Antibody variants against a mycobacterial transposase

An arginine stood on a loop at the edge of this binding site, next to a glutamate and close to a stretch of beta strands. It belonged to our target, a transposase from Mycobacteriaceae, or possibly just one domain of it.

The target sequence was: MTTTDERHEISQLAESGGWLHRDVDRVDVYQRGANRIRVVWQGADTISGATLYQDDIMTTYTRELATLNGWLKR

The starting antibody Fv was: VH: EVQLVQSGAEVKKPGSSVKVSCKASGGSLKYEIVSWVRQAPGQGLEWMGGIFPSLDFINYAQKFQGRVTITADESTSTAYMELSSLRSEDTAVYYCAREPDADTLSYIWGQGTLVTVSS VL: NFMLTQPHSVSESPGKTVTISCTRSSGSIGNHHVYWYQQRPGSAPTTVIYRGNKRPSGVPDRFSGSIDSSSNSASLTISGLKTEDEADYYCQSIESNTIQEVFGGGTKLTVL

Computed backbone of the complex, before any changes:
């Protein structure tokens, strides 16, 4: 695993936190209880954006990978 | 290569609405932010709002909140911007633009749509 | 909200180098959120720099972008200036946690 495969590293972080994972093409969906995260990747090392849903209500959007990491660690 | 093709020029009366289309050819708008930007004669670029269809996220510039509606139709790869309650100050060229993807690595701009609001 | 301030105009001779500044009024300017556009009269803008310092395919390497954190500004530098570089240039900054974009006021480049 290298730093150029951030998509894989995020999926490993999510697995360790008990997040269920689905993916289609450039989109990852992570679900844990009432929380859902949708991530759109630009290649393997940057995101175009991500959204956090709580109880199916969108609460937050970010362009920052660090913020996405924070959501997954909650 | 993706191109953005916009609908043709329009002449409108004050108080009416306009809906400008922006069709992606050679690609999709699903995974990208589509922004709408206008430019009044002799003026600079002014952001109006944007949509990220695959994340269901839409935001509008405060100046246009309540008058602008931005939508996307994935089946036709087309984004739309509707501006209501038109005034003469809304006379401008309206552009759609799309953020870079991994292949193009640049913002892609539509050709612009002139909307003239005659008082 | 913040503003991006650009000089109104700049001029320089063919073959020389010009730098166009773009200063952010509040909040930190990040090079992953800054874009530069070239616009010729009657034409749509085209991207010459994305994400602070990167060039799209087809943009000559004499165009470069940089960020100066100490002055909270971005710069577009055009070396080996050609008459075809005469255009309006806009910087743009994008917010991290919402879809919101801010354009600078634009700079008219004259090549004398």
């Amino acid at each position: 695993m290298t730093t150029t495969d951030e998509r894989h590293e995020i999926s490993q972080l999510a697995e360790s936190g008990g997040w269920l994972h689905r993916d289609v093409d450039r989109v990852d969906v992570y679900q844990r209880g009432a929380n859902r995260i949708r991530v759109v990747w630009q290649g393997a090392d940057t995101i175009s954006g991500a959204t956090l849903y709580q109880d199916d209500i969108m609460t937050t959007y970010t362009r920052e990978l660090a913020t996405l990491n924070g959501w997954l660690k909650r | 290569e993706v191109q953005l093709v916009q609908s043709g020029a329009e002449v409108k009366k004050p108080g009416s609405s306009v809906k400008v289309s922006c069709k992606a050819s050679g690609g999709s708008l699903k995974y990208e932010i589509v922004s709408w930007v206008r430019q009044a004669p002799g003026q600079g670029l002014e952001w109006m709002g944007g949509i990220f269809p695959s994340l269901d996220f839409i935001n509008y510039a405060q100046k246009f909140q309540g008058r602008v509606t931005i939508t996307a139709d994935e089946s036709t790869s087309t984004a739309y911007m509707e501006l209501s309650s038109l005034r003469s100050e809304d006379t401008a060229v309206y552009y759609c633009a799309r953020e870079p993807d991994a292949d193009t690595l640049s913002y892609i701009w539509g050709q612009g749509t002139l909307v003239t609001v005659s008082s | 909200n913040f503003m991006l301030t650009q000089p109104h105009s700049v001029s320089e001779s063919p073959g020389k180098t010009v730098t166009i500044s773009c200063t952010r009024s509040s909040g930190s300017i990040g090079n992953h959120h800054v874009y530069w556009y070239q616009q010729r009269p009657g034409s749509a803008p085209t991207t010459v720099i994305y994400r602070g310092n990167k060039r799209p395919s087809g943009v000559p390497d004499r165009f470069s972008g940089s960020i100066d954190s100490s002055s909270n500004s971005a710069s577009l530098t055009i070396s080996g200036l050609k008459t075809e570089d005469e255009a309006d240039y806009y910087c743009q900054s994008i917010e991290s946690n919402t879809i919101q974009e801010v354009f600078g006021g634009g700079t008219k480049l004259t090549v004398l």

Every structure here was predicted, and every verdict on binding was drawn from those predictions, with nothing measured. Numbering ran sequentially along each chain, which made our arginine R63. Antibody residues carry VH or VL, and residues without a chain label are the target's. Each mutant was made from, and compared with, the best design so far, the parent sequence.

We began with VH F52→L / VL S96→H / VL N97→S. VH F52 had rested against V40, S48 and Y61. VL S96 had hydrogen-bonded to E64 and the backbone of R63, and VL N97 to T62. Predicted binding was reduced. The antibody could not be placed reliably, so there were no contacts to explain the loss or single out a mutation.

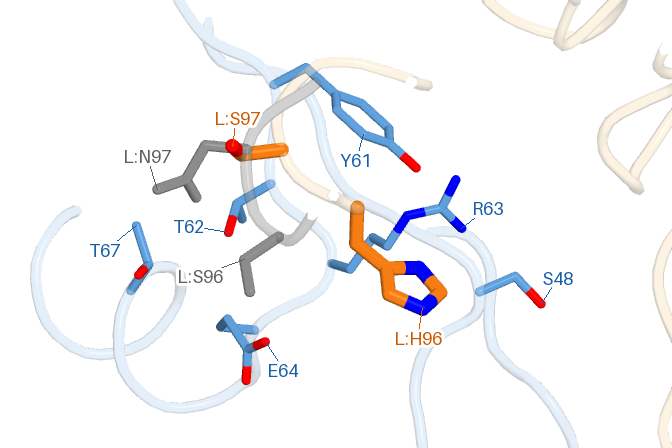
VL S96→H / VL N97→S is overlaid on the parent's pose near target T62, R63 and E64, with old side chains gray, new ones orange and target residues blue. The close-ups each come from a single predicted structure, whose polar contacts are dashed; a bond that most other predictions lack is treated as absent in the text.

Next came VH Y31→K, in CDR-H1, where the tyrosine had lain across D25, R26, V27 and V40. Computed binding went down, again without a trustworthy pose. A lysine probably could not replace the ring's broad surface, and its charge may have sat poorly beside R26.

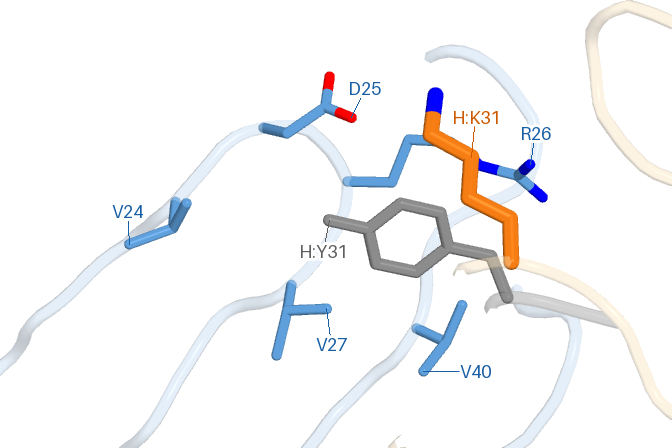
VH Y31→K is overlaid on the parent's pose beside target D25, R26, V27 and V40.

VL S96→T added a methyl group to the serine that bonded to R63 and E64. Predicted binding was essentially unchanged, and the serine stayed. Threonine kept the backbone bond to R63 and still leaned on E64 but lost the hydrogen bond to it, which suggested that this bond contributed little.

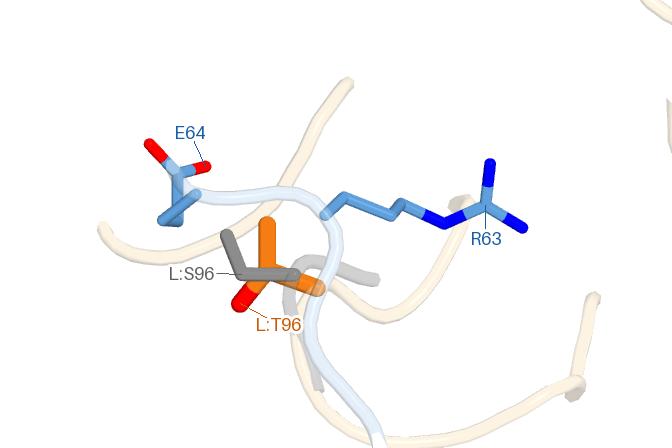
VL S96→T is shown with target R63 and E64.

In CDR-H2, VH F57→V replaced a ring that had touched M58 and Y61. Computed binding went up sharply, and this mutant became the parent sequence. Valine kept only the M58 contact, but VH Y31 gained a backbone hydrogen bond to S48 while easing off D25, VH F52 reached G49, and VL H33 met R63. The smaller side chain may have let the whole antibody settle more comfortably against the strands.

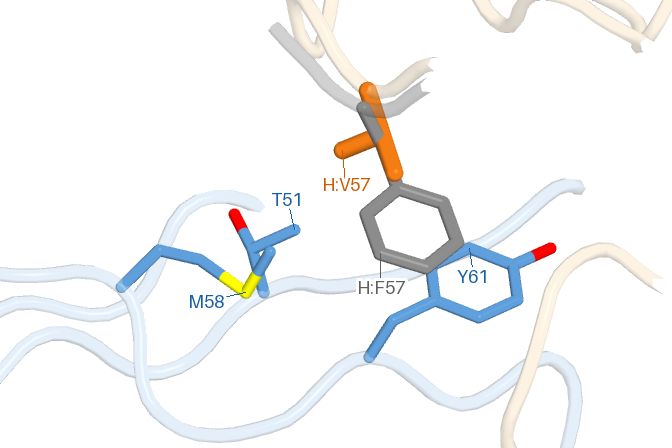
VH F57→V is shown with target T51, M58 and Y61.

VH E32→Y exchanged a glutamate that had formed a salt bridge with R26. Predicted binding was reduced. The tyrosine hydrogen-bonded to R26, while VH A102 slipped off Q42 and VL H33 off R63. In this background, a neutral bond apparently did not make up for the charge pair and the lost packing.

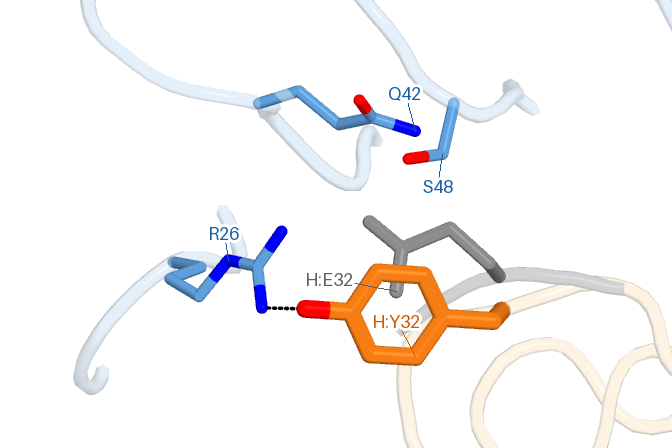
VH E32→Y appears among target R26, Q42 and S48.

Then came VH E32→H / VH F52→N / VL H33→Y. The glutamate had paired with R26, the phenylalanine had covered V40, S48, G49 and Y61, and the histidine had touched R63 and bonded to E64. Computed binding went down a long way. VH H32 only grazed the target, VH N52 hydrogen-bonded to S48, and VL Y33 found no lasting partner. With a salt bridge, nonpolar packing and loop contacts disappearing together, any of the mutations could have been responsible.

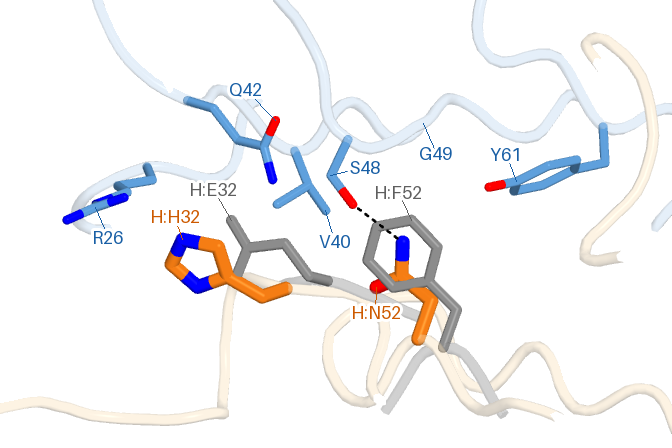
VH E32→H / VH F52→N is drawn with target R26, V40, Q42, S48 and Y61.

In VH E99→F / VH D101→S / VL S96→G, the glutamate had made a salt bridge with R63, the aspartate had brushed Q42, and the serine had bonded along T62, R63 and E64. Predicted binding was greatly reduced. VH F99 made no stable contact, VH S101 still brushed Q42, and VL G96 kept the backbone bonds but let go of E64. The lost salt bridge seemed the likeliest cause, though this mutant did not isolate it.

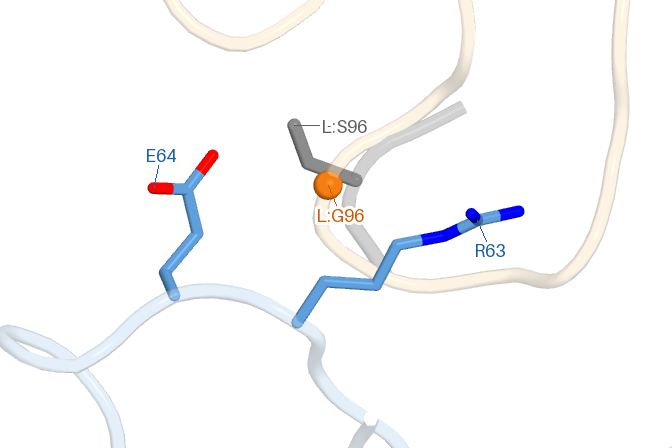
VL S96→G is drawn beside target R63 and E64.

VH L55→F / VH P100→Q / VL I94→G involved three loops. The leucine had nestled among R38, V40, G49, A50, T51 and Y61, the proline had made a backbone hydrogen bond with Q42, and the isoleucine had leaned on R63. Computed binding went down steeply, and no dependable pose emerged. A ring may have been too bulky for the leucine's niche, but without contacts that remained a guess.

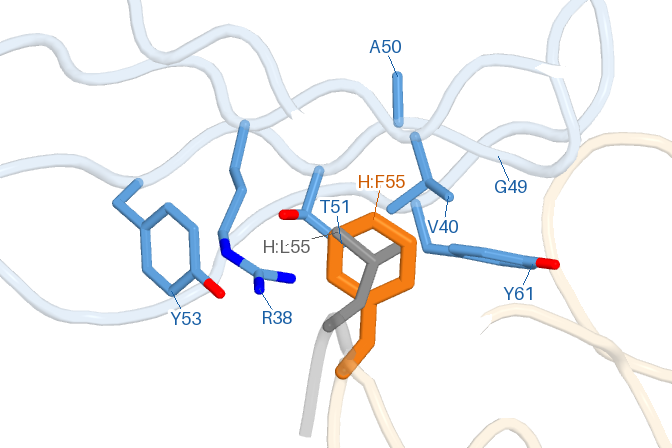
VH L55→F is shown amid target R38, V40, A50, T51 and Y61.

VL I94→Y changed only the isoleucine lying against R63. Predicted binding was much reduced. The tyrosine still lay against R63, and new contacts appeared elsewhere, including a hydrogen bond from VL R51 to Q42. However, VL H33 lost both R63 and E64, and VH A102 left Q42. The large ring probably disturbed the way its neighbors met the target loop.

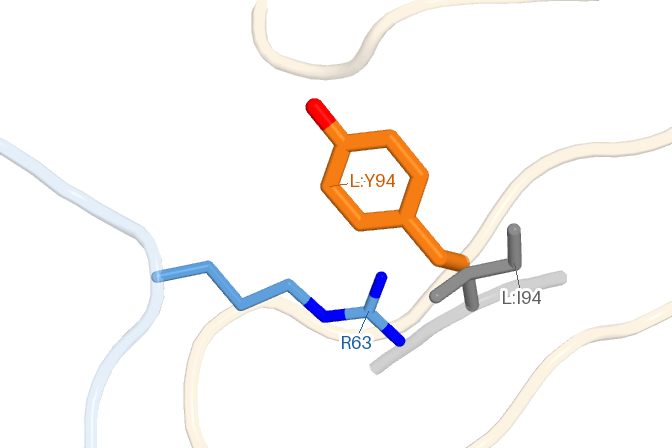
VL I94→Y appears next to target R63.

VH F52→L was then tried alone, at the ring covering V40, S48, G49 and Y61. Predicted binding was improved, and the leucine joined VH V57 in the parent sequence. It touched only S48, and VH L55 gave up G49, T51 and Y61, so the contacts did not explain the gain. The result did hint that the VL mutations had caused the first mutant's trouble, although the background had since changed.

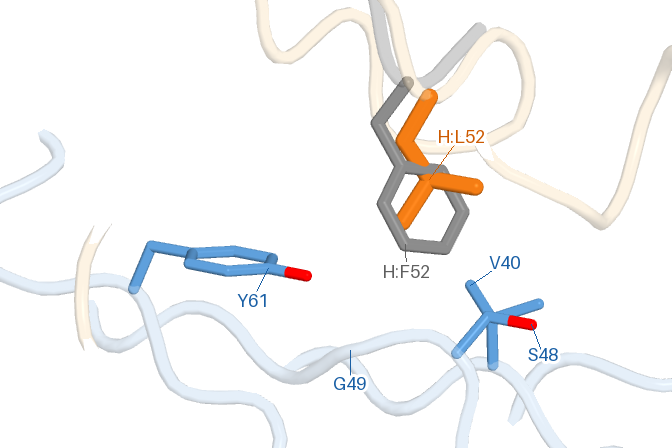
VH F52→L is shown with target V40, S48, G49 and Y61.

VH Y31→Q returned to the tyrosine that spanned D25, R26, V27 and V40 and made a backbone bond with S48. Computed binding went down heavily. Glutamine kept R26, V40 and the S48 bond, and even hydrogen-bonded to R26, but it missed D25 and V27. Together with the lysine result, this suggested that the patch preferred a broad aromatic face to a flexible polar chain.

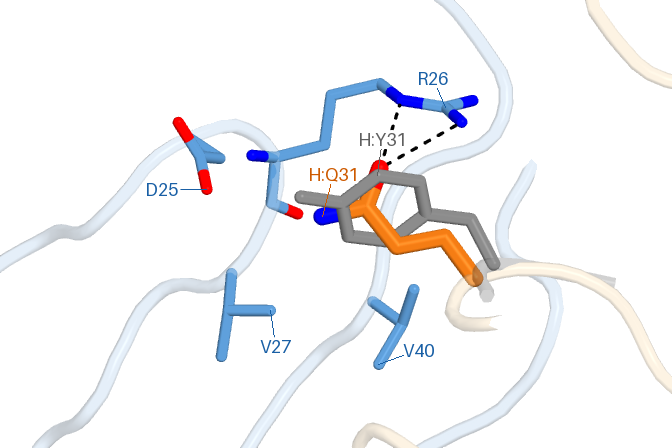
VH Y31→Q is drawn with target D25, R26, V27 and V40.

VL S96→G, now by itself, removed the side chain of the serine bonded to T62, R63 and E64. Predicted binding stayed about level, and the parent sequence was retained. Glycine lost E64 but preserved the backbone bonds to T62 and R63. As with threonine, the main chain seemed to do the useful work.

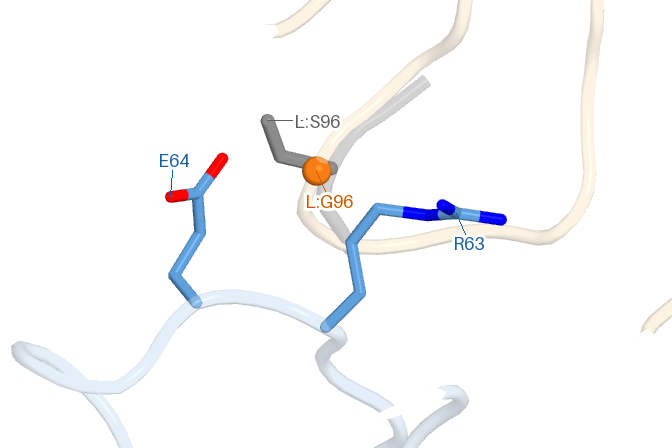
VL S96→G appears with target R63 and E64.

VH E99→Y replaced the CDR-H3 glutamate paired with R63. Computed binding went down by a wide margin. The tyrosine hardly reached the arginine, and contacts gained by VH E32 and VH L55 did not compensate. This single mutation supported the earlier suspicion that R63 needed a negative charge here, which neither aromatic ring could supply.

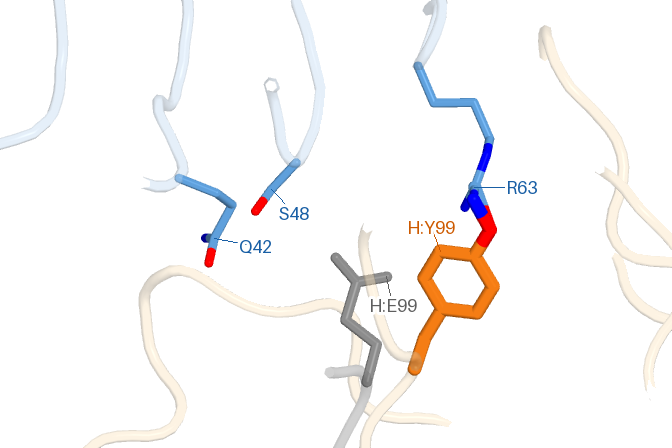
VH E99→Y is shown near target Q42, S48 and R63.

In VH D101→L / VH A102→Y / VL H33→K, the aspartate had skimmed Q42, the alanine had skimmed Q42 and G43, and the histidine had engaged R63 and E64. Predicted binding was strongly reduced, and the pose was too uncertain to read. Extra bulk in CDR-H3 and a positive charge near R63 were both plausible causes, but they could not be separated.

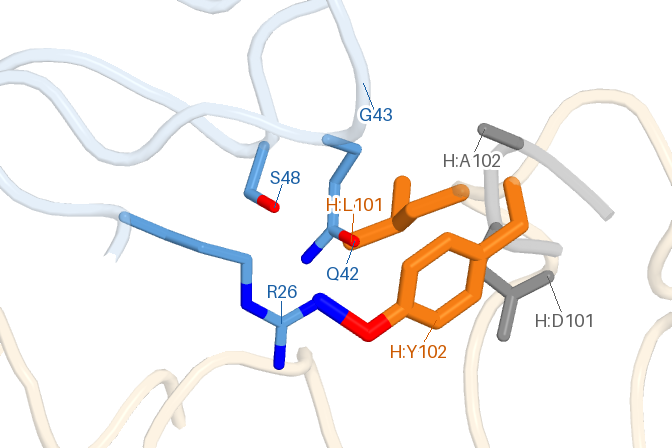
VH D101→L / VH A102→Y is drawn with target R26, Q42, G43 and S48.

Another mutant combined VH E32→Y / VH S54→V / VL I94→D. The glutamate had paired with R26, the serine had made a backbone bond with R38, and the isoleucine by now only grazed R63. Computed binding went up, and all three mutations entered the parent sequence. VH Y32 hydrogen-bonded to R26 and lay against both R26 and Q42. VH V54 kept the backbone bond and added packing with V40, while VL D94 formed a salt bridge with R63. Because VH E32→Y had been unfavorable alone in an earlier parent, the new charge pair or the valine may have carried it, or the ring may have fitted better here. No mutant separated these possibilities.

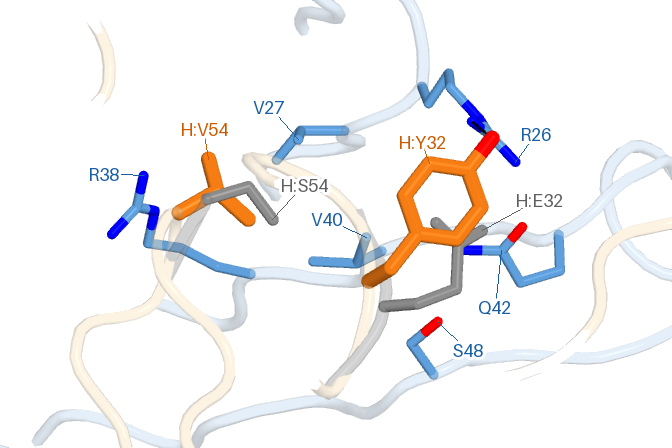
VH E32→Y / VH S54→V is shown with target R26, R38, V40 and Q42.

VH L105→G trimmed a CDR-H3 leucine that had no persistent contact with the target. Predicted binding was about the same, so the leucine remained. Glycine made no lasting contact either, although VH A102 came to rest on Q42. This side chain probably lay too far from the interface to matter much.

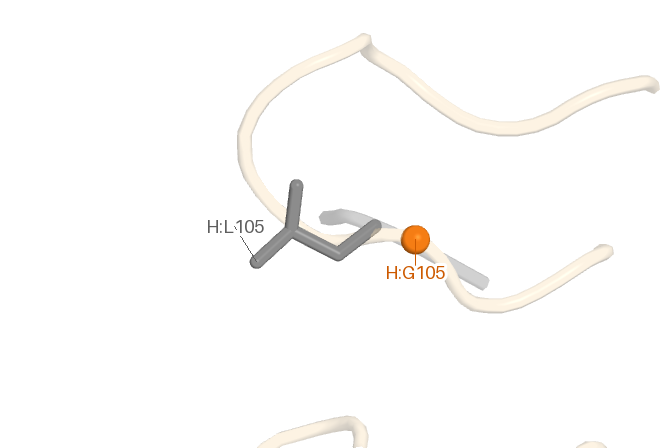
VH L105→G is shown with no target residue near enough to draw.

The best design overall therefore carried VH E32→Y / VH F52→L / VH S54→V / VH F57→V / VL I94→D. Its predicted binding was greatly improved over the start, and its interface was modelled with confidence.

Its sequence was: VH: EVQLVQSGAEVKKPGSSVKVSCKASGGSLKYYIVSWVRQAPGQGLEWMGGILPVLDVINYAQKFQGRVTITADESTSTAYMELSSLRSEDTAVYYCAREPDADTLSYIWGQGTLVTVSS VL: NFMLTQPHSVSESPGKTVTISCTRSSGSIGNHHVYWYQQRPGSAPTTVIYRGNKRPSGVPDRFSGSIDSSSNSASLTISGLKTEDEADYYCQSDESNTIQEVFGGGTKLTVL

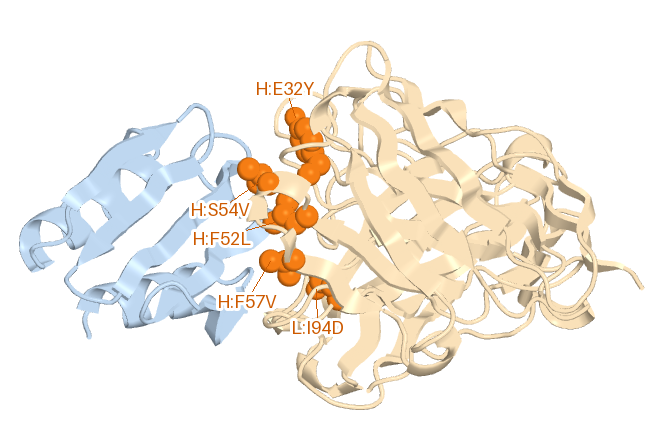
The whole final complex shows the target in pale blue and the antibody in pale orange, with side chains that differ from the start as orange spheres.

So what did this target want from a binder? Around R63, the predictions favored acidic side chains: glutamate at VH 99 most clearly, and aspartate at VL 94 as part of a combination. Along the same target loop they favored backbone hydrogen bonds from VL 96, where serine, threonine and glycine served about equally. Over D25, R26, V27 and V40 they favored tyrosine at VH 31. Beside it, VH 32 partnered R26, with glutamate preferred in the direct comparison and tyrosine accepted alongside other mutations.

Across the strands, the predictions favored modest aliphatic side chains in CDR-H2. Valine at VH 57 and leucine at VH 52 each outperformed phenylalanine, while VH V54 and VH L55 completed the surface without being tested singly. The things to avoid, by the same predictions, were aromatic rings at VH 99 or VL 94, flexible polar chains at VH 31, and bulky phenylalanines where CDR-H2 met the strands.